User: The target is a type II toxin-antitoxin system HicA family toxin.

Target sequence: MSRKLPRITGKDLVKALQRADFRIVRIKGSHYHLYHDEKEVLVTIPVHSGKILAPKTLKCILKAAGISLDELDNLL

Starting nanobody, numbered sequentially along the chain: EVQLVESGGGLVQPGGSLTLSCAASGFTVSGYTMAWYRQAPGKKRELVAGIFPDGGTVYMDSVKGRFTISRDNAKNSVYLQMNSLRAEDTAVYYCAAQDQYGGGYTYWGQGTLVTVSS

Modelled complex:
């Protein structure tokens, strides 16, 4: 069980959420919009080539997505 | 206090049109991902349409081309224009607001009933 936020890019997070049954419903510029049918949530992930997500941004996205840190570790 | 109040539901014949409204208070709709969901009796609630802060939209396949989500920032409101209505569109329609940058909560209205029947 990890208590620390991983250092990942937005692209890494998109892939992780897709493994958790989120699907991409819209891409606009640097923003990827994903939806999860069972969780009933739309989340937006900023994707900038090679850029690690700011810790607050990652925390907010995970909270909105209903994904725990332990779940995220298993999806990376 | 975040509040969403839906209105505009009612009885309409197949092929008809209806406009749903969602008035928001306690936040600015342009800063949130806003969505319409619907739940038919005995069925799971499903996404109908969403509008993102940048104004972009998404639609589920079953309503694409028939429904239009829109936002009026001056009235702090979101709308769902429903055209070419079918019996299978009968449901309680819910407005939802996704707070990705605050607490991560999804806020729900109380719902408005749309009945499509002859």
């Amino acid at each position: 069980m990890s208590r620390k936020l991983p250092r990942i890019t937005g692209k890494d997070l998109v892939k992780a959420l897709q493994r958790a049954d989120f699907r991409i419903v819209r891409i606009k510029g640097s923003h990827y919009h994903l939806y999860h049918d069972e969780k009933e949530v739309l989340v937006t992930i900023p994707v900038h080539s090679g850029k690690i997500l700011a810790p607050k941004t990652l925390k907010c996205i995970l909270k909105a997505a209903g994904i725990s840190l332990d779940e995220l570790d298993n999806l990376l | 206090e975040v509040q969403l109040v839906e209105s505009g539901g009612g009885l309409v014949q197949p092929g008809g049109s209806l406009t749903l409204s969602c008035a928001a208070s306690g936040f600015t709709v342009s800063g949130y991902t806003m969505a319409w969901y619907r739940q038919a009796p005995g069925k799971k609630r499903e996404l109908v349409a969403g509008i993102f802060p940048d104004g972009g939209t998404v639609y589920m396949d079953s309503v694409k081309g028939r429904f239009t989500i829109s936002r009026d920032n001056a009235k702090n409101s979101v709308y769902l224009q429903m055209n070419s209505l079918r019996a299978e569109d009968t449901a309680v329609y819910y407005c939802a607001a996704q707070d990705q940058y605050g607490g991560g909560y999804t806020y729900w209205g109380q719902g408005t009933l749309v009945t499509v029947s002859s």

Model: All structures and binding outcomes here are computed predictions, not measurements.

User: The binder's Phe52, in CDR2, rests against target Arg26, His33 and Leu42, while Gly104, in CDR3, grazes target Lys63 and Ala64. How does F52V+G104V affect predicted recognition?

Model: Predicted recognition suffers greatly, so the starting design remains the current lead. No reliable binding arrangement emerges. Valine may be too small to replace the ring at 52, or too bulky at 104, but this mutant cannot separate the two.

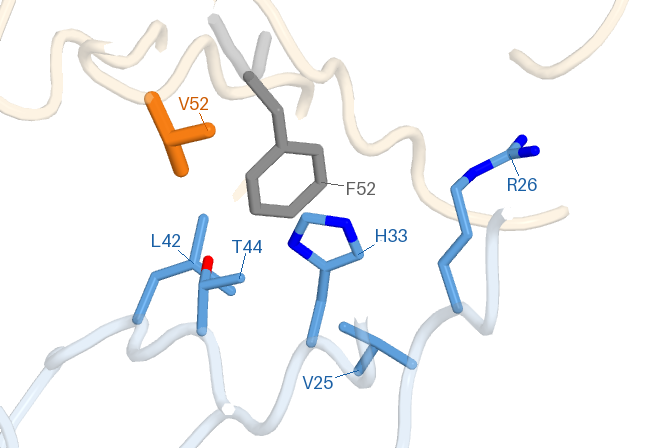
F52V near target Arg26, His33 and Leu42, with the old side chain gray, the new one orange and target residues blue. Each close-up shows one of several predicted models, with close polar atoms joined by dashes; the description keeps to bonds found in a majority of the models.

User: Binder Gln98, in CDR3, touches target Val41. Is Q98H expected to make a weaker binder?

Model: No, a stronger one is predicted, and it becomes the current lead. His98 keeps target Val41 and also reaches Leu42. Its flat ring probably covers this hydrophobic patch better than flexible glutamine.

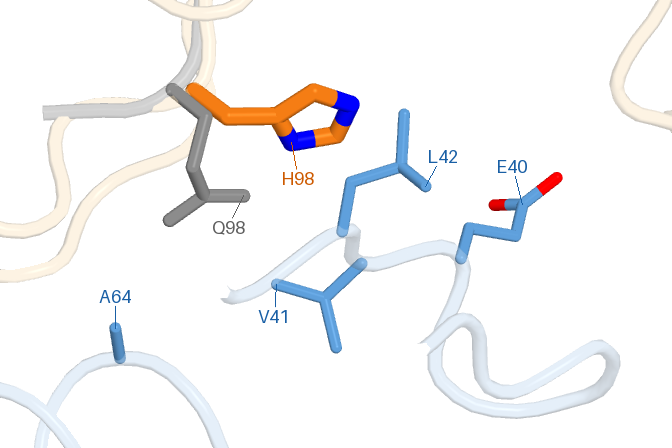
Q98H beside target Glu40, Val41 and Leu42.

User: Binder Tyr32 in CDR1 and Pro53 in CDR2 make no lasting target contact. Could Y32F+P53I cost some modelled grip?

Model: No, the modelled grip tightens, and both edits join Q98H in the current lead. Neither new residue engages the target consistently, so the contacts don't explain the gain. An effect on loop shape is possible.

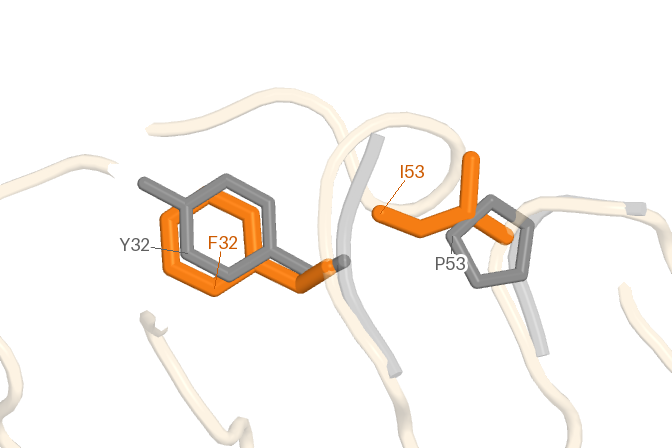
Y32F+P53I, with no target residue near enough to draw.

User: Binder Thr33, in CDR1, lies against target Leu42, and Gly103, in CDR3, brushes target Lys63. What does T33L+G103A do to recognition?

Model: Recognition is predicted to suffer, so neither edit stays. Both contacts persist, but the backbone of binder Leu47 loses a hydrogen bond to target Tyr35. Extra bulk at either position may nudge the binder out of place.

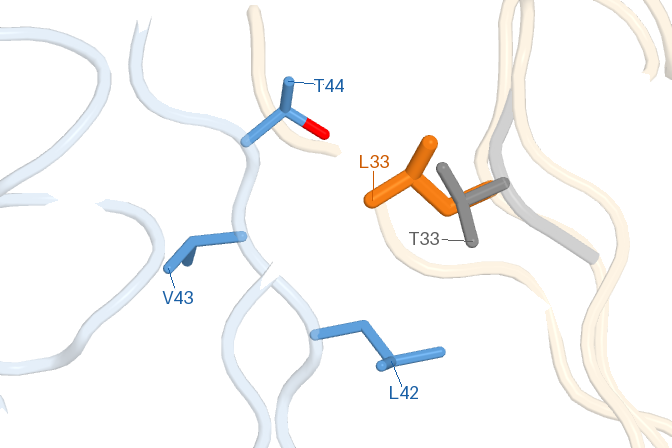
T33L beside target Leu42, Val43 and Thr44.

User: Binder Gly104 only skims target Lys63 and Ala64. Does G104I weaken predicted binding?

Model: Yes, predicted binding is much weaker, and the current lead stands. Ile104 finds no stable partner. Binder Tyr101 now presses on target Cys60, and binder Tyr105 on target Lys63 and Ala64. However, framework Tyr37 loses its hydrogen bond to the target's Glu40 backbone, and Leu47 its bond to target Tyr35. Glycine probably permits a CDR3 shape that isoleucine cannot adopt.

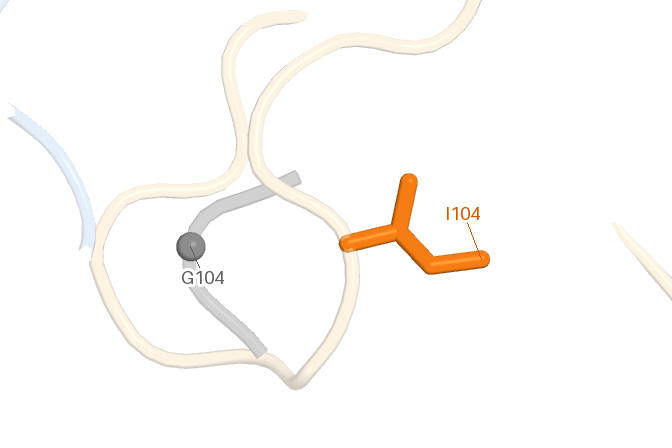
G104I, with the old binder laid onto the new pose and no target residue near enough to draw.

User: Could F52R, replacing the binder's ring against target Arg26, His33 and Leu42, cost some predicted grip?

Model: Yes, the predicted grip loosens sharply, and the edit is dropped. The mutant has no dependable pose. Arginine removes the aromatic surface and puts positive charge near target Arg26 and Lys28, both plausible penalties.

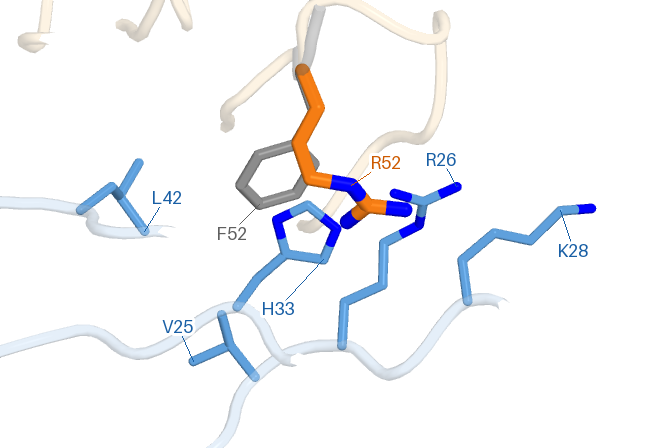
F52R laid onto the earlier design's pose, near target Arg26, Lys28, His33 and Leu42.

User: Binder Gly103 brushes target Lys63, and Gly104 skims target Lys63 and Ala64. How does recognition respond to G103L+G104K?

Model: Computed recognition falls steeply, so both glycines stay. Leu103 still only brushes target Lys63, and Lys104 holds no contact. The framework hydrogen bonds to target Glu40 and Tyr35 disappear, as with G104I, which suggests that a side chain at 104 disturbs how the binder sits.

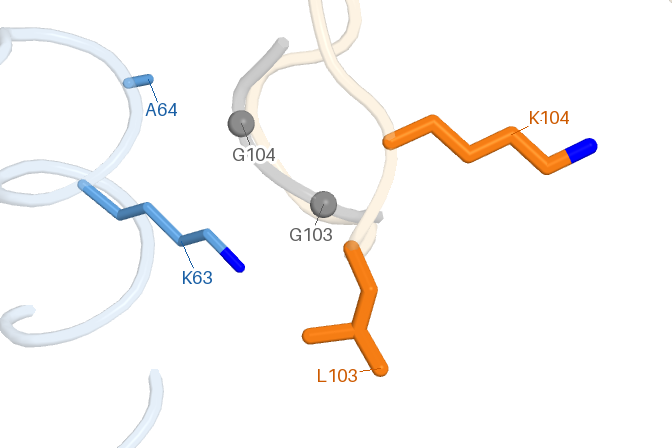
G103L+G104K near target Lys63 and Ala64.

User: Binder Ala35, in CDR1, just reaches target Leu42. Is A35S predicted to weaken binding?

Model: Yes, weaker binding is predicted, and alanine stays. Ser35 keeps the faint contact, and binder Gln100 gains one with target Val43. The contacts don't account for the loss, though a hydroxyl may be poorly suited beside leucine.

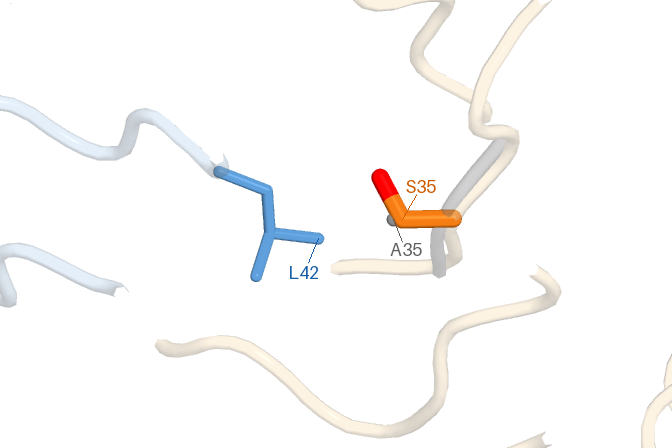
A35S beside target Leu42.

User: Binder His98 covers target Val41 and Leu42. Could H98I loosen the modelled grip?

Model: Yes, the modelled grip loosens greatly, so histidine stays. Ile98 keeps only Leu42, and binder Gln100 trades target Ala64 for Val43 and Ile61. Binder Thr33 and Trp108 lose target Leu42 and Glu40, respectively. The ring's shape seems to matter more than hydrophobicity alone.

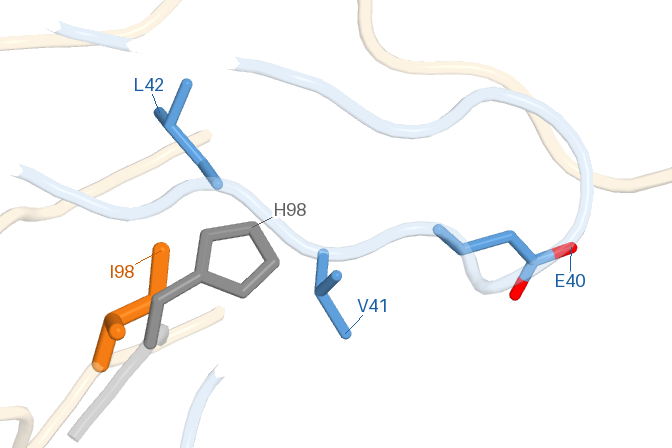
H98I beside target Glu40, Val41 and Leu42.

User: Binder Thr33 sits against target Leu42. What is the effect of T33F on recognition?

Model: Predicted recognition suffers badly, and threonine stays. Phe33 still meets target Leu42, but binder Leu47 loses both that residue and its hydrogen bond to target Tyr35. Binder Tyr37 switches its hydrogen bond from the target's Glu40 backbone to Tyr35. Together with the Leu33 mutant, this suggests limited room here.

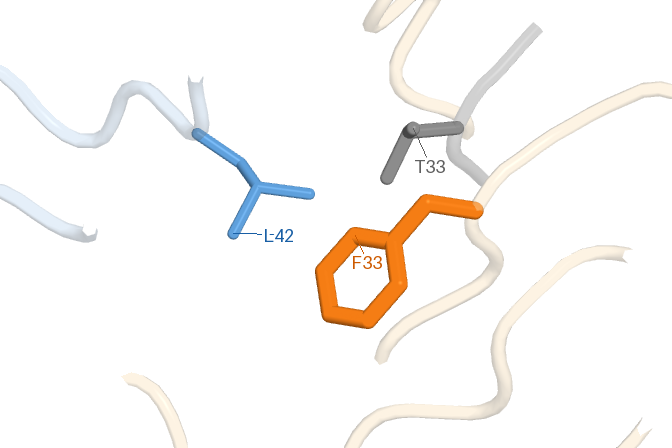
T33F beside target Leu42.

User: In the binder's CDR3, Tyr101 grazes target Cys60 and Tyr105 has no regular partner. Does Y101S+Y105T make a weaker predicted binder?

Model: No, a stronger one is predicted, and both edits enter the current lead. Ser101 still grazes target Cys60, Thr105 has no regular partner either, and binder Leu47 loses its bond to target Tyr35, so that bond appears dispensable. The contacts leave the gain unexplained; smaller side chains may help the loop settle.

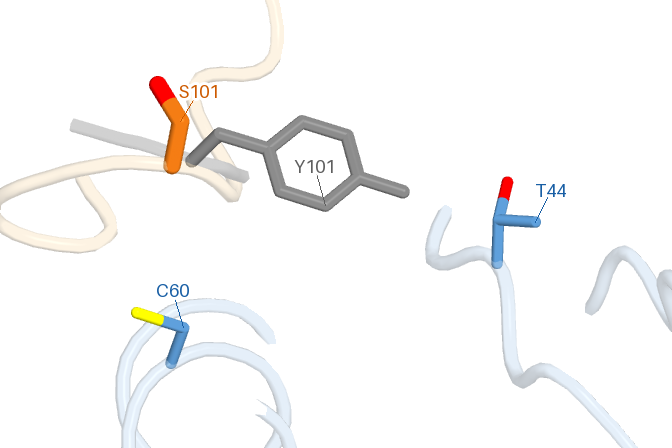
Y101S near target Thr44 and Cys60.

User: In CDR3, binder Asp99 lightly touches target Ala64, while Gln100 hydrogen-bonds to the target's Thr44 backbone and nestles against Thr44, Ile61 and Ala64. Could D99Q+Q100G cost computed grip?

Model: Yes, the computed grip is far looser, and both edits are discarded. Neither new residue holds a contact. Binder Thr33 also loses target Leu42, and binder Tyr37 its bond to target Glu40. Removing the Gln100 side chain probably removes an anchor, although D99Q may contribute.

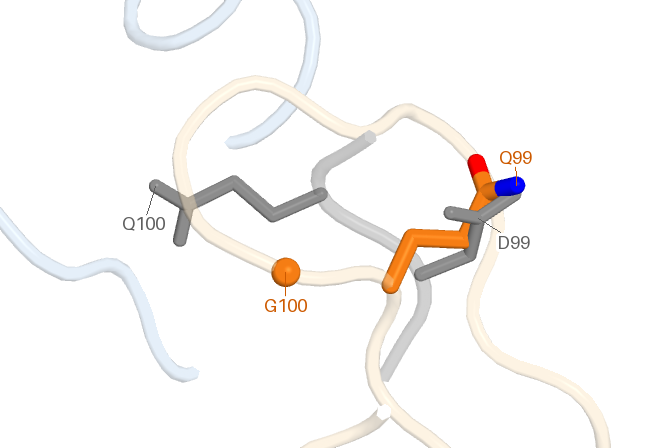
D99Q+Q100G, with the old binder laid onto the new pose and no target residue near enough to draw.

User: Binder Asp54, in CDR2, forms a salt bridge with target Arg26, and Gln100 bonds to target Thr44. How does D54Q+Q100L affect recognition?

Model: Modelled recognition drops severely, and the current lead is unchanged. No convincing complex emerges. Glutamine lacks aspartate's charge and leucine's side chain cannot hydrogen-bond, so either loss, or both, could be responsible.

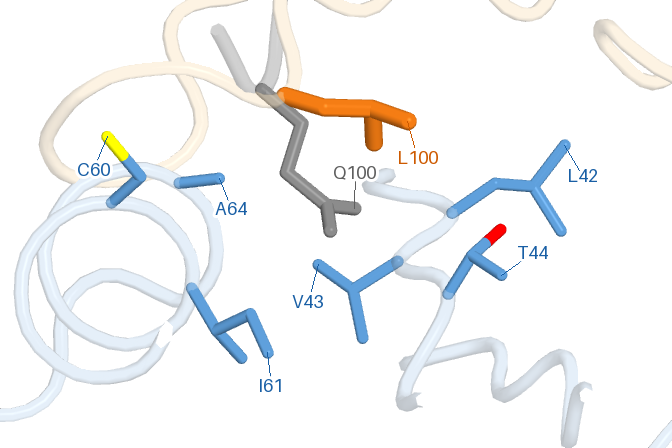
Q100L laid onto the earlier design's pose, near target Thr44, Ile61 and Ala64.

User: Binder Ala35 makes only glancing contact with target Leu42. Is A35L expected to weaken binding?

Model: Yes, expected binding is much weaker, so alanine remains. Leu35 has no lasting contact, and binder Arg45 and Leu47 lose their packing against target Glu40 and Leu42, respectively. Binder Tyr37 bonds to target Tyr35 instead of Glu40. New contacts, from binder Val58 to target Arg26 and binder His98 to the target's Leu42 backbone, don't compensate. Given A35S, this position probably needs to be both small and nonpolar.

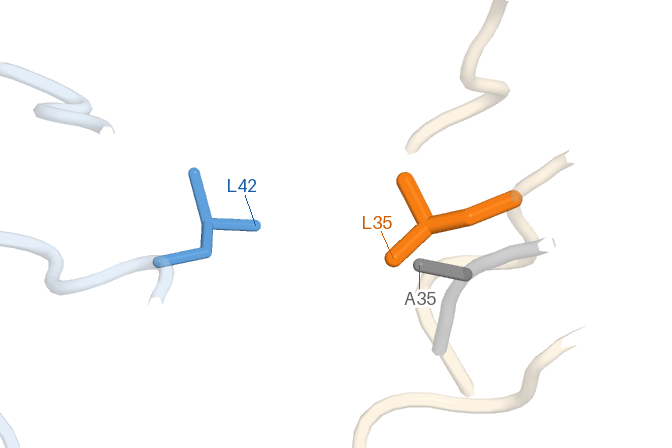
A35L beside target Leu42.

User: Binder Asp54 pairs with target Arg26, and Ser101 skims target Cys60. Could D54G+S101K loosen the predicted grip?

Model: Yes, the predicted grip loosens, and neither edit is kept. Gly54 loses the salt bridge, while Lys101 still skims target Cys60. The missing charge pair is the likelier cause, though it isn't tested alone.

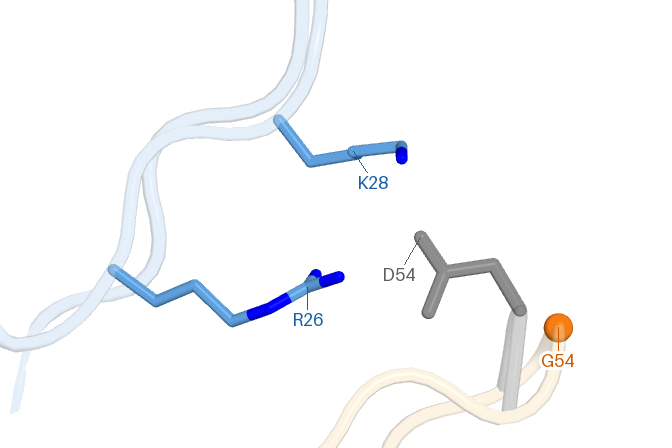
D54G near target Arg26 and Lys28.

User: Binder Gly31, in CDR1, has no consistent target contact, and Ser101 just reaches target Cys60. What does G31S+S101F do to recognition?

Model: Recognition is predicted to suffer, so the current lead holds. Contacts at both positions are essentially unchanged and offer no explanation. A ring at 101 may be unfavorable, which would fit Y101S+Y105T, but neither mutant isolates that position.

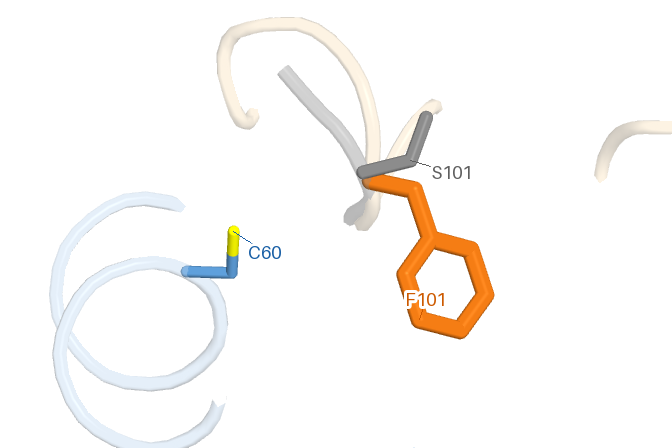
S101F near target Cys60.

User: Which design is best overall?

Model: The one carrying Y32F+P53I+Q98H+Y101S+Y105T. It is predicted to bind far better than the start, with a confidently modelled interface.

Its sequence: EVQLVESGGGLVQPGGSLTLSCAASGFTVSGFTMAWYRQAPGKKRELVAGIFIDGGTVYMDSVKGRFTISRDNAKNSVYLQMNSLRAEDTAVYYCAAHDQSGGGTTYWGQGTLVTVSS

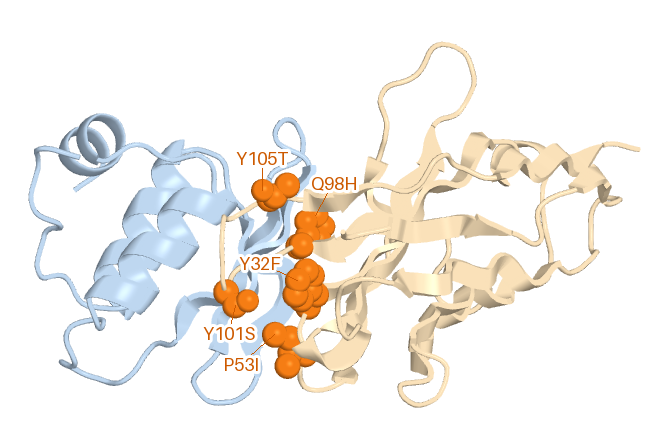
The whole final complex, with the target pale blue, the binder pale orange and side chains that differ from the start as orange spheres.

User: What does this target want from a binder?

Model: The predictions favor a close fit around target Leu42, supplied by binder Thr33, Leu47, Phe52 and His98. Flat rings suit 52 and 98, a modest side chain suits 33, and alanine suits 35.

They also favor polar partners around that patch. Binder Asp54, Lys44 and Arg45 pair with target Arg26, Glu38 and Glu40, respectively, while binder Tyr37 and Gln100 hydrogen-bond to the target backbone at Glu40 and Thr44. Binder Val58 and Trp108 add packing against target Val25 and Glu40. Val58 and the framework residues are never edited, so their importance is inferred from contacts alone.

Away from the main contacts, the predictions favor binder Phe32 with Ile53, and Ser101 with Thr105, each supported only as a pair. They argue against bulk at 33 or 35, serine at 35, arginine at 52, isoleucine at 98, replacing Gly104, and probably giving up Asp54 or Gln100.